# A nanobody against an Anaerostipes hadrus cyclic nucleotide-binding domain-containing protein

Target sequence, which may be one domain of the protein: MEGFENINISEHCKQRYVERMKDITDRQELRRYIVLYEQDIIQNIRKMLQFGEIIYTGKNFEAKDNKIIHIILNGAWLVFVGKDSQTAITMYKIDLGLDEDFNKDYIQKFLEKLKGIDQEYQEQEEDIRNSVLEMDQEMEECDEKIEEHQKLIRDYENRKAGIKESKRSLDVYLNEIDLKRRDIISRLICKKAM

Starting nanobody: QVQLQESGGGSVQAGGSLTLSCAASGYTENLDVMGWFRQAPGKENEGVAAIFIFFDATTYADSVKGRFTISRDNAKDTVYLRMNSLKPEDTAIYYCASVTRLPGLPGFQTYWGQGTQVTVSS

This is the structural model for those sequences.
Amino acid sequence: MEGFENINISEHCKQRYVERMKDITDRQELRRYIVLYEQDIIQNIRKMLQFGEIIYTGKNFEAKDNKIIHIILNGAWLVFVGKDSQTAITMYKIDLGLDEDFNKDYIQKFLEKLKGIDQEYQEQEEDIRNSVLEMDQEMEECDEKIEEHQKLIRDYENRKAGIKESKRSLDVYLNEIDLKRRDIISRLICKKAM
Amino acid sequence: QVQLQESGGGSVQAGGSLTLSCAASGYTENLDVMGWFRQAPGKENEGVAAIFIFFDATTYADSVKGRFTISRDNAKDTVYLRMNSLKPEDTAIYYCASVTRLPGLPGFQTYWGQGTQVTVSS
Repeated sequence: MEGFENINISEHCKQRYVERMKDITDRQELRRYIVLYEQDIIQNIRKMLQFGEIIYTGKNFEAKDNKIIHIILNGAWLVFVGKDSQTAITMYKIDLGLDEDFNKDYIQKFLEKLKGIDQEYQEQEEDIRNSVLEMDQEMEECDEKIEEHQKLIRDYENRKAGIKESKRSLDVYLNEIDLKRRDIISRLICKKAM
Repeated sequence: QVQLQESGGGSVQAGGSLTLSCAASGYTENLDVMGWFRQAPGKENEGVAAIFIFFDATTYADSVKGRFTISRDNAKDTVYLRMNSLKPEDTAIYYCASVTRLPGLPGFQTYWGQGTQVTVSS
């Protein structure tokens, strides 16, 4: 478990360590203990992280921010670490209020169940990622076909516009011929006083 | 918020059998563990058998493996301890325990029954 040797230990986590592992709950005695043994407390918590097992990395589901935490198990102890802050936030003991052997058996069953769920999550995440890549490829193919058809539409519109201009030019030419025809007739017709 | 009622205790000759039952009432929706513990005169409380309900798994103390069987009836929130091949060393007050999670409270809440006496004579 590398990466935790220089982790910061929050004041809250130090308090929880002394309260829960050393069983010191009087506030004045607790503060004095922390003052006297702060470096020992820090080193012991760092060792718990170093020799523990990360059992969860993800959003802090206790706080509705999107900050990522690690939860480290060492024996019956859970230590919560902020990933970005690099700080041990709190710790607590998994304690059913039963005897030590049953508590250990419960924790072992918890770990077995968690490992199965983690494996399923990883398999589903991979399958979903591959499916999305295939969907993205199909969308790209659709975009290409749409562009091809839009190009054809533009070609036909240009073709129609060219035909319209040709029709207009023919009308102009025919009108020019008609004007010459009218001019000749006008020369034959003697304009009367008219 | 969980109440536990044991029954089935009594006296039996060595080699005999008894079945204990424990009925849970009150808030039983999130029962996580139900189990049996015992305390013999002059000895500390020790676990006998437990059902880890969420995991659908059982555990037993080494001293009772193969002789005792724990089982559960979901419809009645009742746990049974079938004790076979009883020995004088099994003489104790047997306690039912349950572990649950209550809405709005942190951690586990553990409840104990009042106990039932089992006496095994040689």

## The site

On the target, the site runs from a strand (Y92, K93) through a loop (I94 to D99) into a helix carrying F102, D105, Y106, K109, F110 and K113, with R20 and D23 nearby. The binder starts with CDR2 against the helix, and CDR3 and framework residues against the loop. Numbering is sequential along each chain and follows no antibody scheme.

All structures and binding outcomes here are computed predictions, with no measured affinity behind them. Each trial mutates the template, meaning the best design so far, and is compared with it.

## CDR1 and CDR2 at the target helix

Trial 1 combines D32E, F52D and T110I. Binder D32 grazes target Y106, F52 lies against target D105, Y106 and K109, and T110 hydrogen-bonds to the backbone of target L96 and touches G97. The combination is predicted to weaken binding greatly, and no reliable complex emerges. An acid in place of a ring beside target D105 could be costly, as could losing the threonine hydroxyl, but the effects cannot be separated.

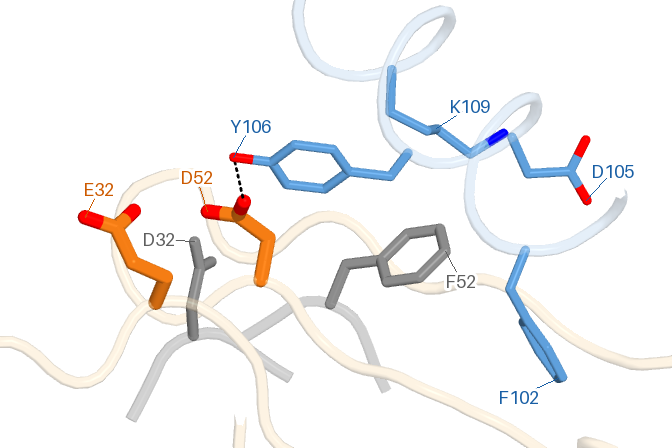
F52D and D32E near target F102, D105, Y106 and K109, with old side chains gray, new ones orange and target residues blue. Throughout, dashed lines are the polar contacts of just the one model drawn; a bond that most other predictions lack is treated as absent in the text.

Trial 2 makes F54L, at a CDR2 residue that only brushes target K113. Predicted binding stays about the same, so the template stands. The leucine brushes target Y106 instead, which suggests that neither side chain contributes much here.

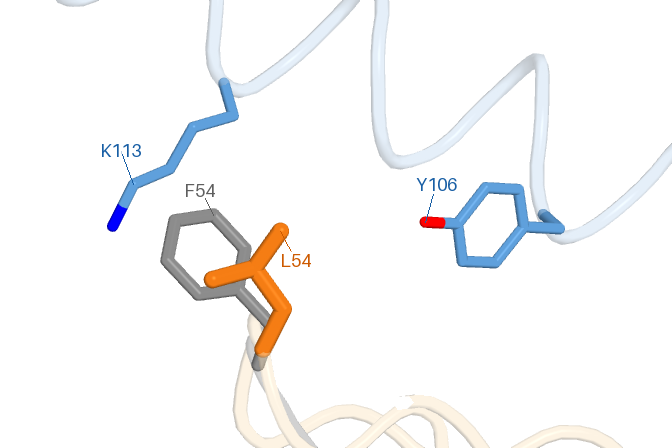
F54L with target Y106 and K113.

Trial 3 brings together D32E, V33Y and A97S. Binder V33 rests on target Y106, D32 lightly touches the same ring, and A97 just reaches target L98. Predicted binding is much weaker, and the model cannot place the binder with confidence. Tyrosine may be too bulky for the valine's space, though either of the other mutations could share the blame.

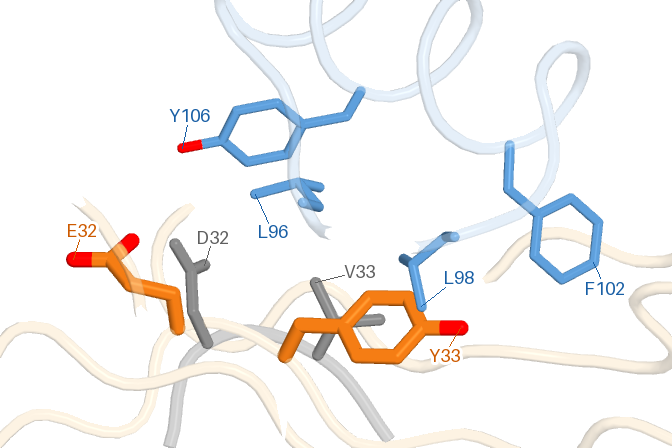
V33Y and D32E with target L96, L98, F102 and Y106.

In trial 4, A50P replaces a small CDR2 side chain that sits against target F102. This alone is predicted to weaken binding sharply, leaving no dependable pose. Proline lacks a backbone NH and restricts the chain, so it may distort the strand that presents CDR2 to the helix.

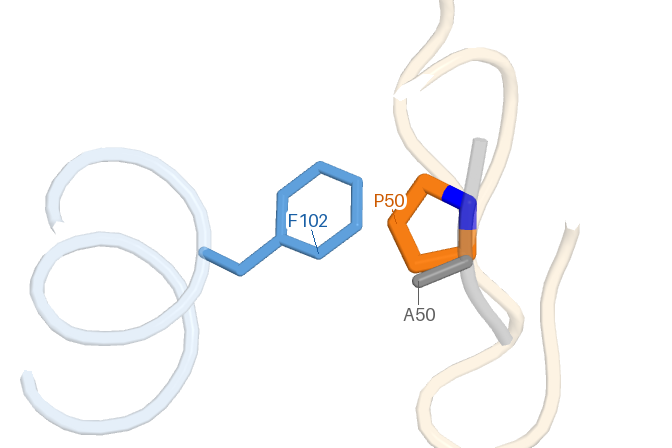
A50P with target F102.

## CDR3 and the patch around target F102

Trial 5 tests V99L in CDR3, where the valine nestles against target L96 and L98. The mutation is predicted to weaken binding, and the pose becomes uncertain. Both side chains are hydrophobic, so the likelier problem is too little room for the longer one.

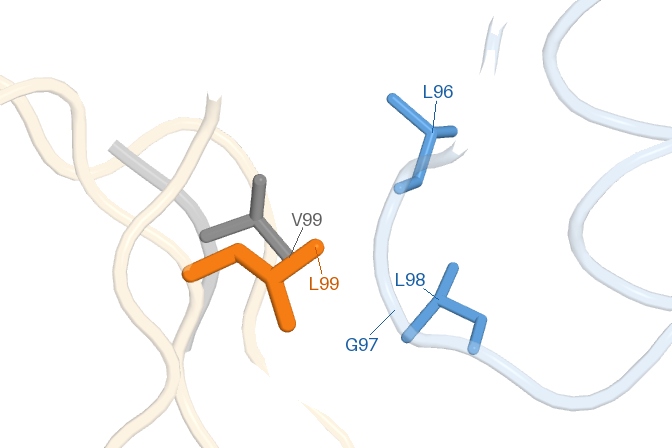
V99L with target L96, G97 and L98.

Trial 6 introduces G104H at a CDR3 position with no consistent target contact. It is predicted to strengthen binding, and this design becomes the template. The histidine makes no consistent contact either, so the contacts do not explain the gain. Replacing a flexible glycine might narrow the shapes the loop can take.

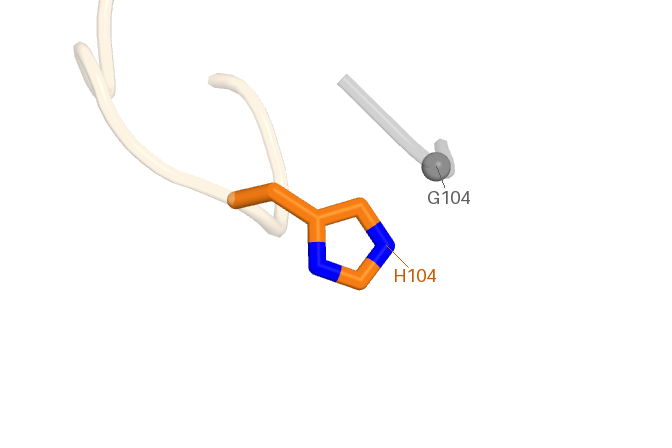
G104H, with the old binder laid onto the new pose and no target residue close enough to be drawn.

Trial 7 makes F108L, changing a CDR3 ring that lies against target L96 and Y106. Binding is expected to weaken. The leucine only skims L96, and packing is also lost between binder F37 and target D99 and between binder T59 and target D105. The smaller side chain probably fills this space less well.

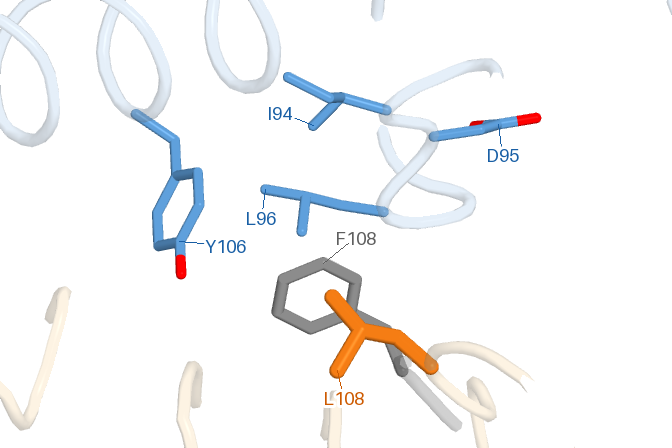
F108L with target I94, D95, L96 and Y106.

Trial 8 joins T59Y, L105M and F108V. Binder T59 touches target F102 and D105 and hydrogen-bonds to the latter, binder L105 leans on target Y92, and F108 meets target L96 and Y106. The prediction is a large loss of binding, with no trustworthy pose. Shrinking F108 echoes trial 7, but the bulky tyrosine and flexible methionine may also contribute.

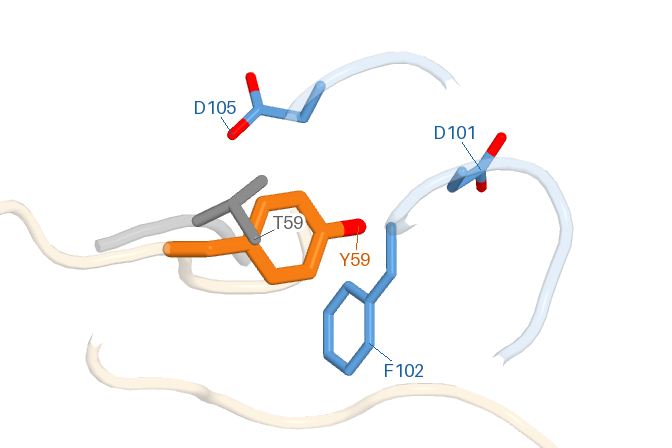
T59Y with target D101, F102 and D105.

Trial 9 changes the same threonine alone, with T59L, at its contact with target F102 and D105. This is predicted to weaken binding. Leucine still packs against both residues but cannot hydrogen-bond to D105. The target's carboxylate appears to favor a small polar partner over a purely hydrophobic one.

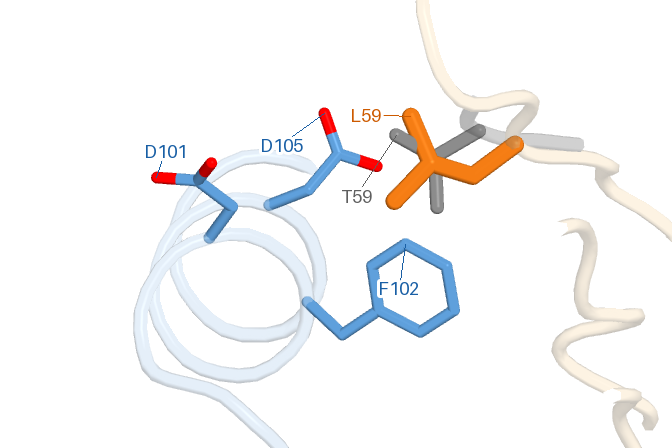
T59L with target D101, F102 and D105.

Trial 10 applies A50S, F55G and F108H. Binder A50 touches target F102, F55 spreads across target Y106, K109, F110 and K113, and F108 contacts target L96 and Y106. Modelled binding falls steeply, and no convincing complex forms. Every one of these mutations removes nonpolar surface or adds polarity at a packing position, so none can be singled out.

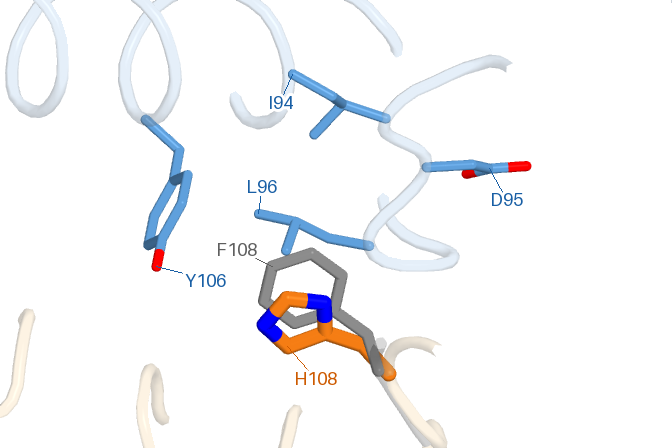
F108H with target I94, D95, L96 and Y106, the variant laid onto the earlier design's pose.

## Around target Y106

Trial 11 makes F55L, at the CDR2 ring covering target Y106, K109, F110 and K113. The mutation is predicted to strengthen binding and joins H104 in the template. Leucine keeps all those partners, and binder F54 now packs on target F110. Meanwhile binder T59 stops packing on target D105, and binder F108 leaves target Y106. A more compact hydrophobic side chain may let the CDR2 tip settle better on the helix.

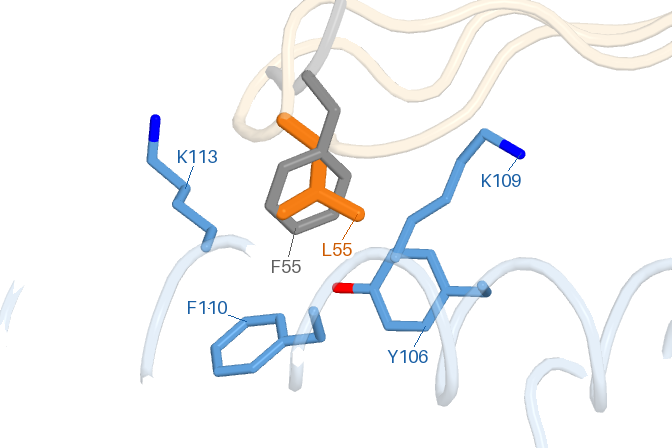
F55L with target Y106, K109, F110 and K113.

Trial 12 tries F108W, where the phenylalanine now rests on target I94 and L96. Weaker binding is predicted. Tryptophan keeps L96 but loses I94, and binder F54 comes away from target F110. With leucine also unfavorable, this position seems to suit the particular size and shape of phenylalanine.

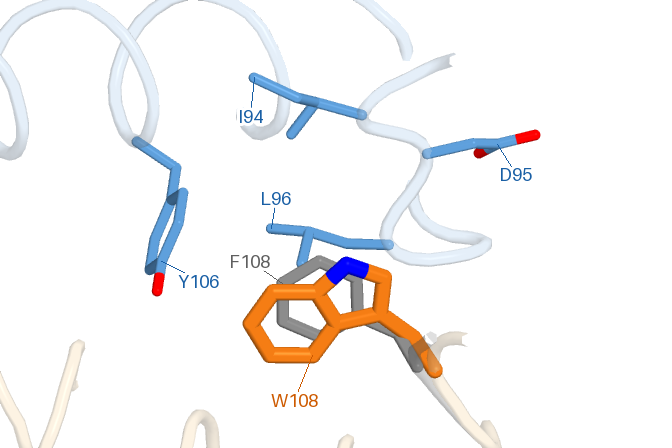
F108W with target I94, D95, L96 and Y106.

Trial 13 makes F52L, at the CDR2 ring set against target D105, Y106 and K109. It is predicted to weaken binding severely, and the binder has no well-supported placement. The swap that helps at position 55 does not transfer. Position 52 probably needs a broad, flat ring against the tyrosine and the lysine's carbon chain, which would also fit trial 1.

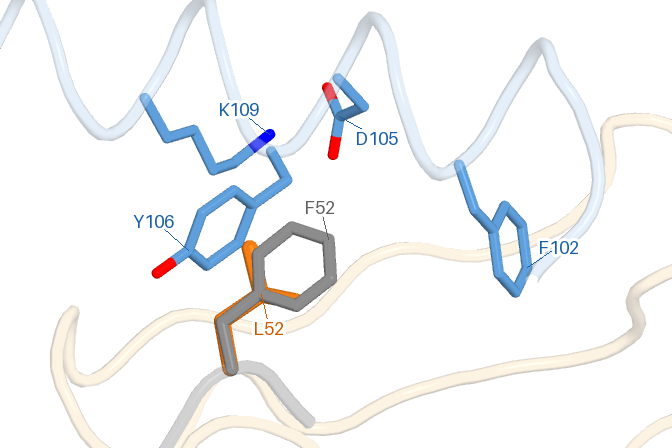
F52L with target F102, D105, Y106 and K109.

Trial 14 tests D32L in CDR1. In the current template, the aspartate both packs on target Y106 and hydrogen-bonds to it. Predicted binding drops. Leucine makes only a glancing contact with Y106, and binder F54 loses target F110. The likely cost is the missing hydrogen bond, as a carboxylate is a good partner for a tyrosine hydroxyl.

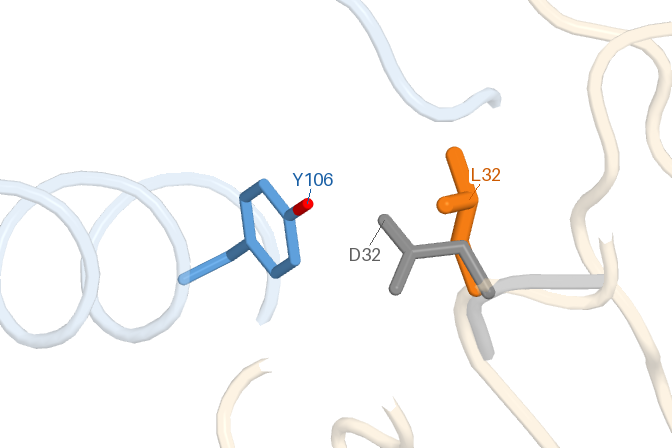
D32L with target Y106.

## The target loop from I94 to D99

Trial 15 combines D32E, V99A and P103R. Binder D32 hydrogen-bonds to and packs on target Y106, V99 touches target L96 and L98, and P103 has no lasting contact. Predicted binding is essentially unchanged, and the template is kept. Glutamate preserves both interactions with Y106, alanine retains only L96, and arginine finds no regular partner. Binder V33 moves from target Y106 to L98, binder T110 also reaches L98, and binder T59 packs on target D105 again. Small gains and losses may cancel. Since D32E is tolerated here, it is less likely to be the main problem in trials 1 and 3.

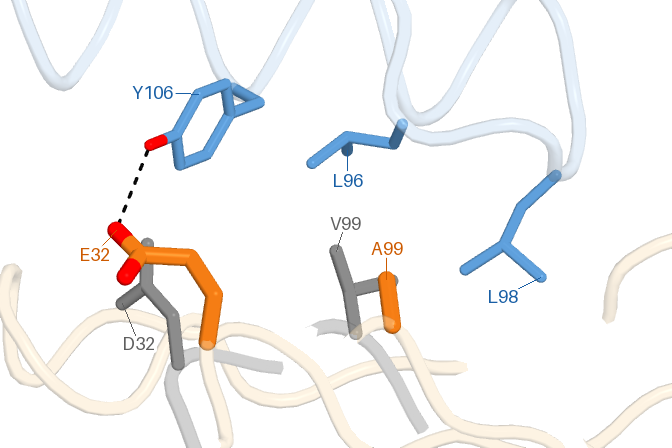
V99A and D32E with target L96, L98 and Y106.

Trial 16 makes T110S, where the CDR3 threonine hydrogen-bonds to the backbone of target L96 and packs on G97. The change is predicted to weaken binding. Serine only brushes those residues and makes no hydrogen bond, while binder F54 loses target F110. Threonine's methyl group probably adds packing and helps orient the hydroxyl.

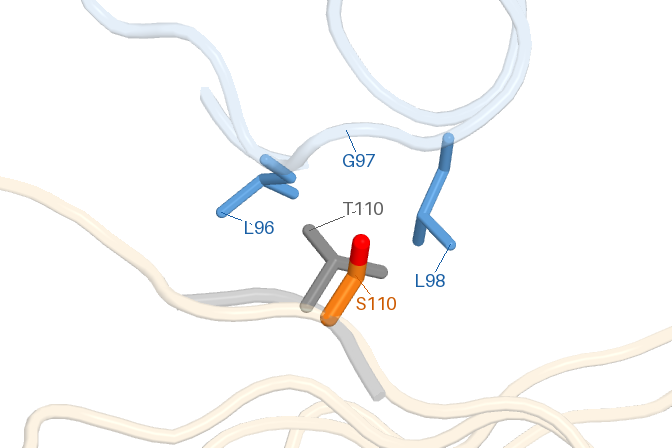
T110S with target L96, G97 and L98.

Trial 17 combines F54Y, V99A and P103R. Binder F54 lies on target F110 and K113, V99 contacts target L96 and L98, and P103 makes no lasting contact. Together the mutations are predicted to strengthen binding, and all are carried forward.

Binder R103 now forms salt bridges with target D23 and D95, makes a backbone-to-backbone hydrogen bond with D95, and packs on D95 and G97. Binder A99 keeps target L98, while Y54 has no stable contact. Elsewhere, binder F52 gains target L96, L55 forms a backbone hydrogen bond to target K113, and V33 shifts from target Y106 to L98. Binder D32 stops packing on target Y106, and binder G47 loses its backbone hydrogen bond to target D99.

Pairing arginine with an acidic patch is a plausible source of the gain. However, trial 15 also carries V99A and P103R and shows neither the salt bridges nor an improvement, so the effect seems to depend on context and no single mutation earns the credit.

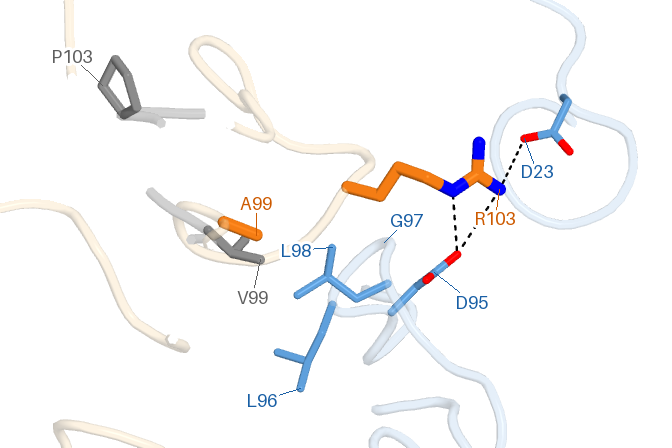
P103R and V99A with target D23, D95, L96, G97 and L98, the old binder laid onto the new pose.

## The final design

The best design overall comes from trial 17 and carries F54Y, F55L, V99A, P103R and G104H. It is predicted to bind far more strongly than the starting nanobody, although confidence in its modelled interface is only moderate.

Final sequence: QVQLQESGGGSVQAGGSLTLSCAASGYTENLDVMGWFRQAPGKENEGVAAIFIYLDATTYADSVKGRFTISRDNAKDTVYLRMNSLKPEDTAIYYCASATRLRHLPGFQTYWGQGTQVTVSS

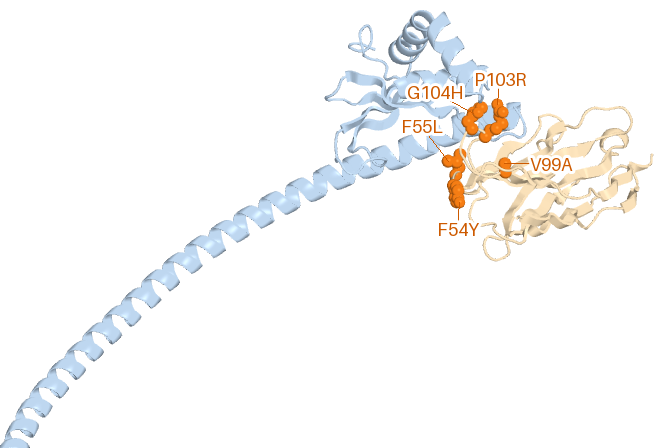
The whole final complex, with the target pale blue, the binder pale orange and side chains that differ from the start shown as orange spheres.

## What the target wants from a binder

Along the target's helix, the predictions favor close hydrophobic packing with polar partners at particular spots. Binder position 52 suits phenylalanine, which spans target L96, F102, D105, Y106 and K109. Position 55 does better with leucine than phenylalanine against target Y106, K109 and F110. Alanine at 50 fits target F102, threonine at 59 hydrogen-bonds to target D105, and an acidic residue at 32 hydrogen-bonds to target Y106. Position 54 appears more permissive.

At the target's loop, they favor a small hydrophobic residue at binder position 99, phenylalanine at 108 and threonine at 110, around target L96, G97 and L98, with framework F37 also against L98. In the final model, binder R103 pairs with target D23 and D95, and binder H104 rests on target R20 and K93. Binder L102 and L105 cover target I94 and Y92, respectively.

The predictions argue against proline at binder position 50, losing the ring at 52, leucine at 32, 59 or 99, a smaller or larger side chain at 108, and serine at 110.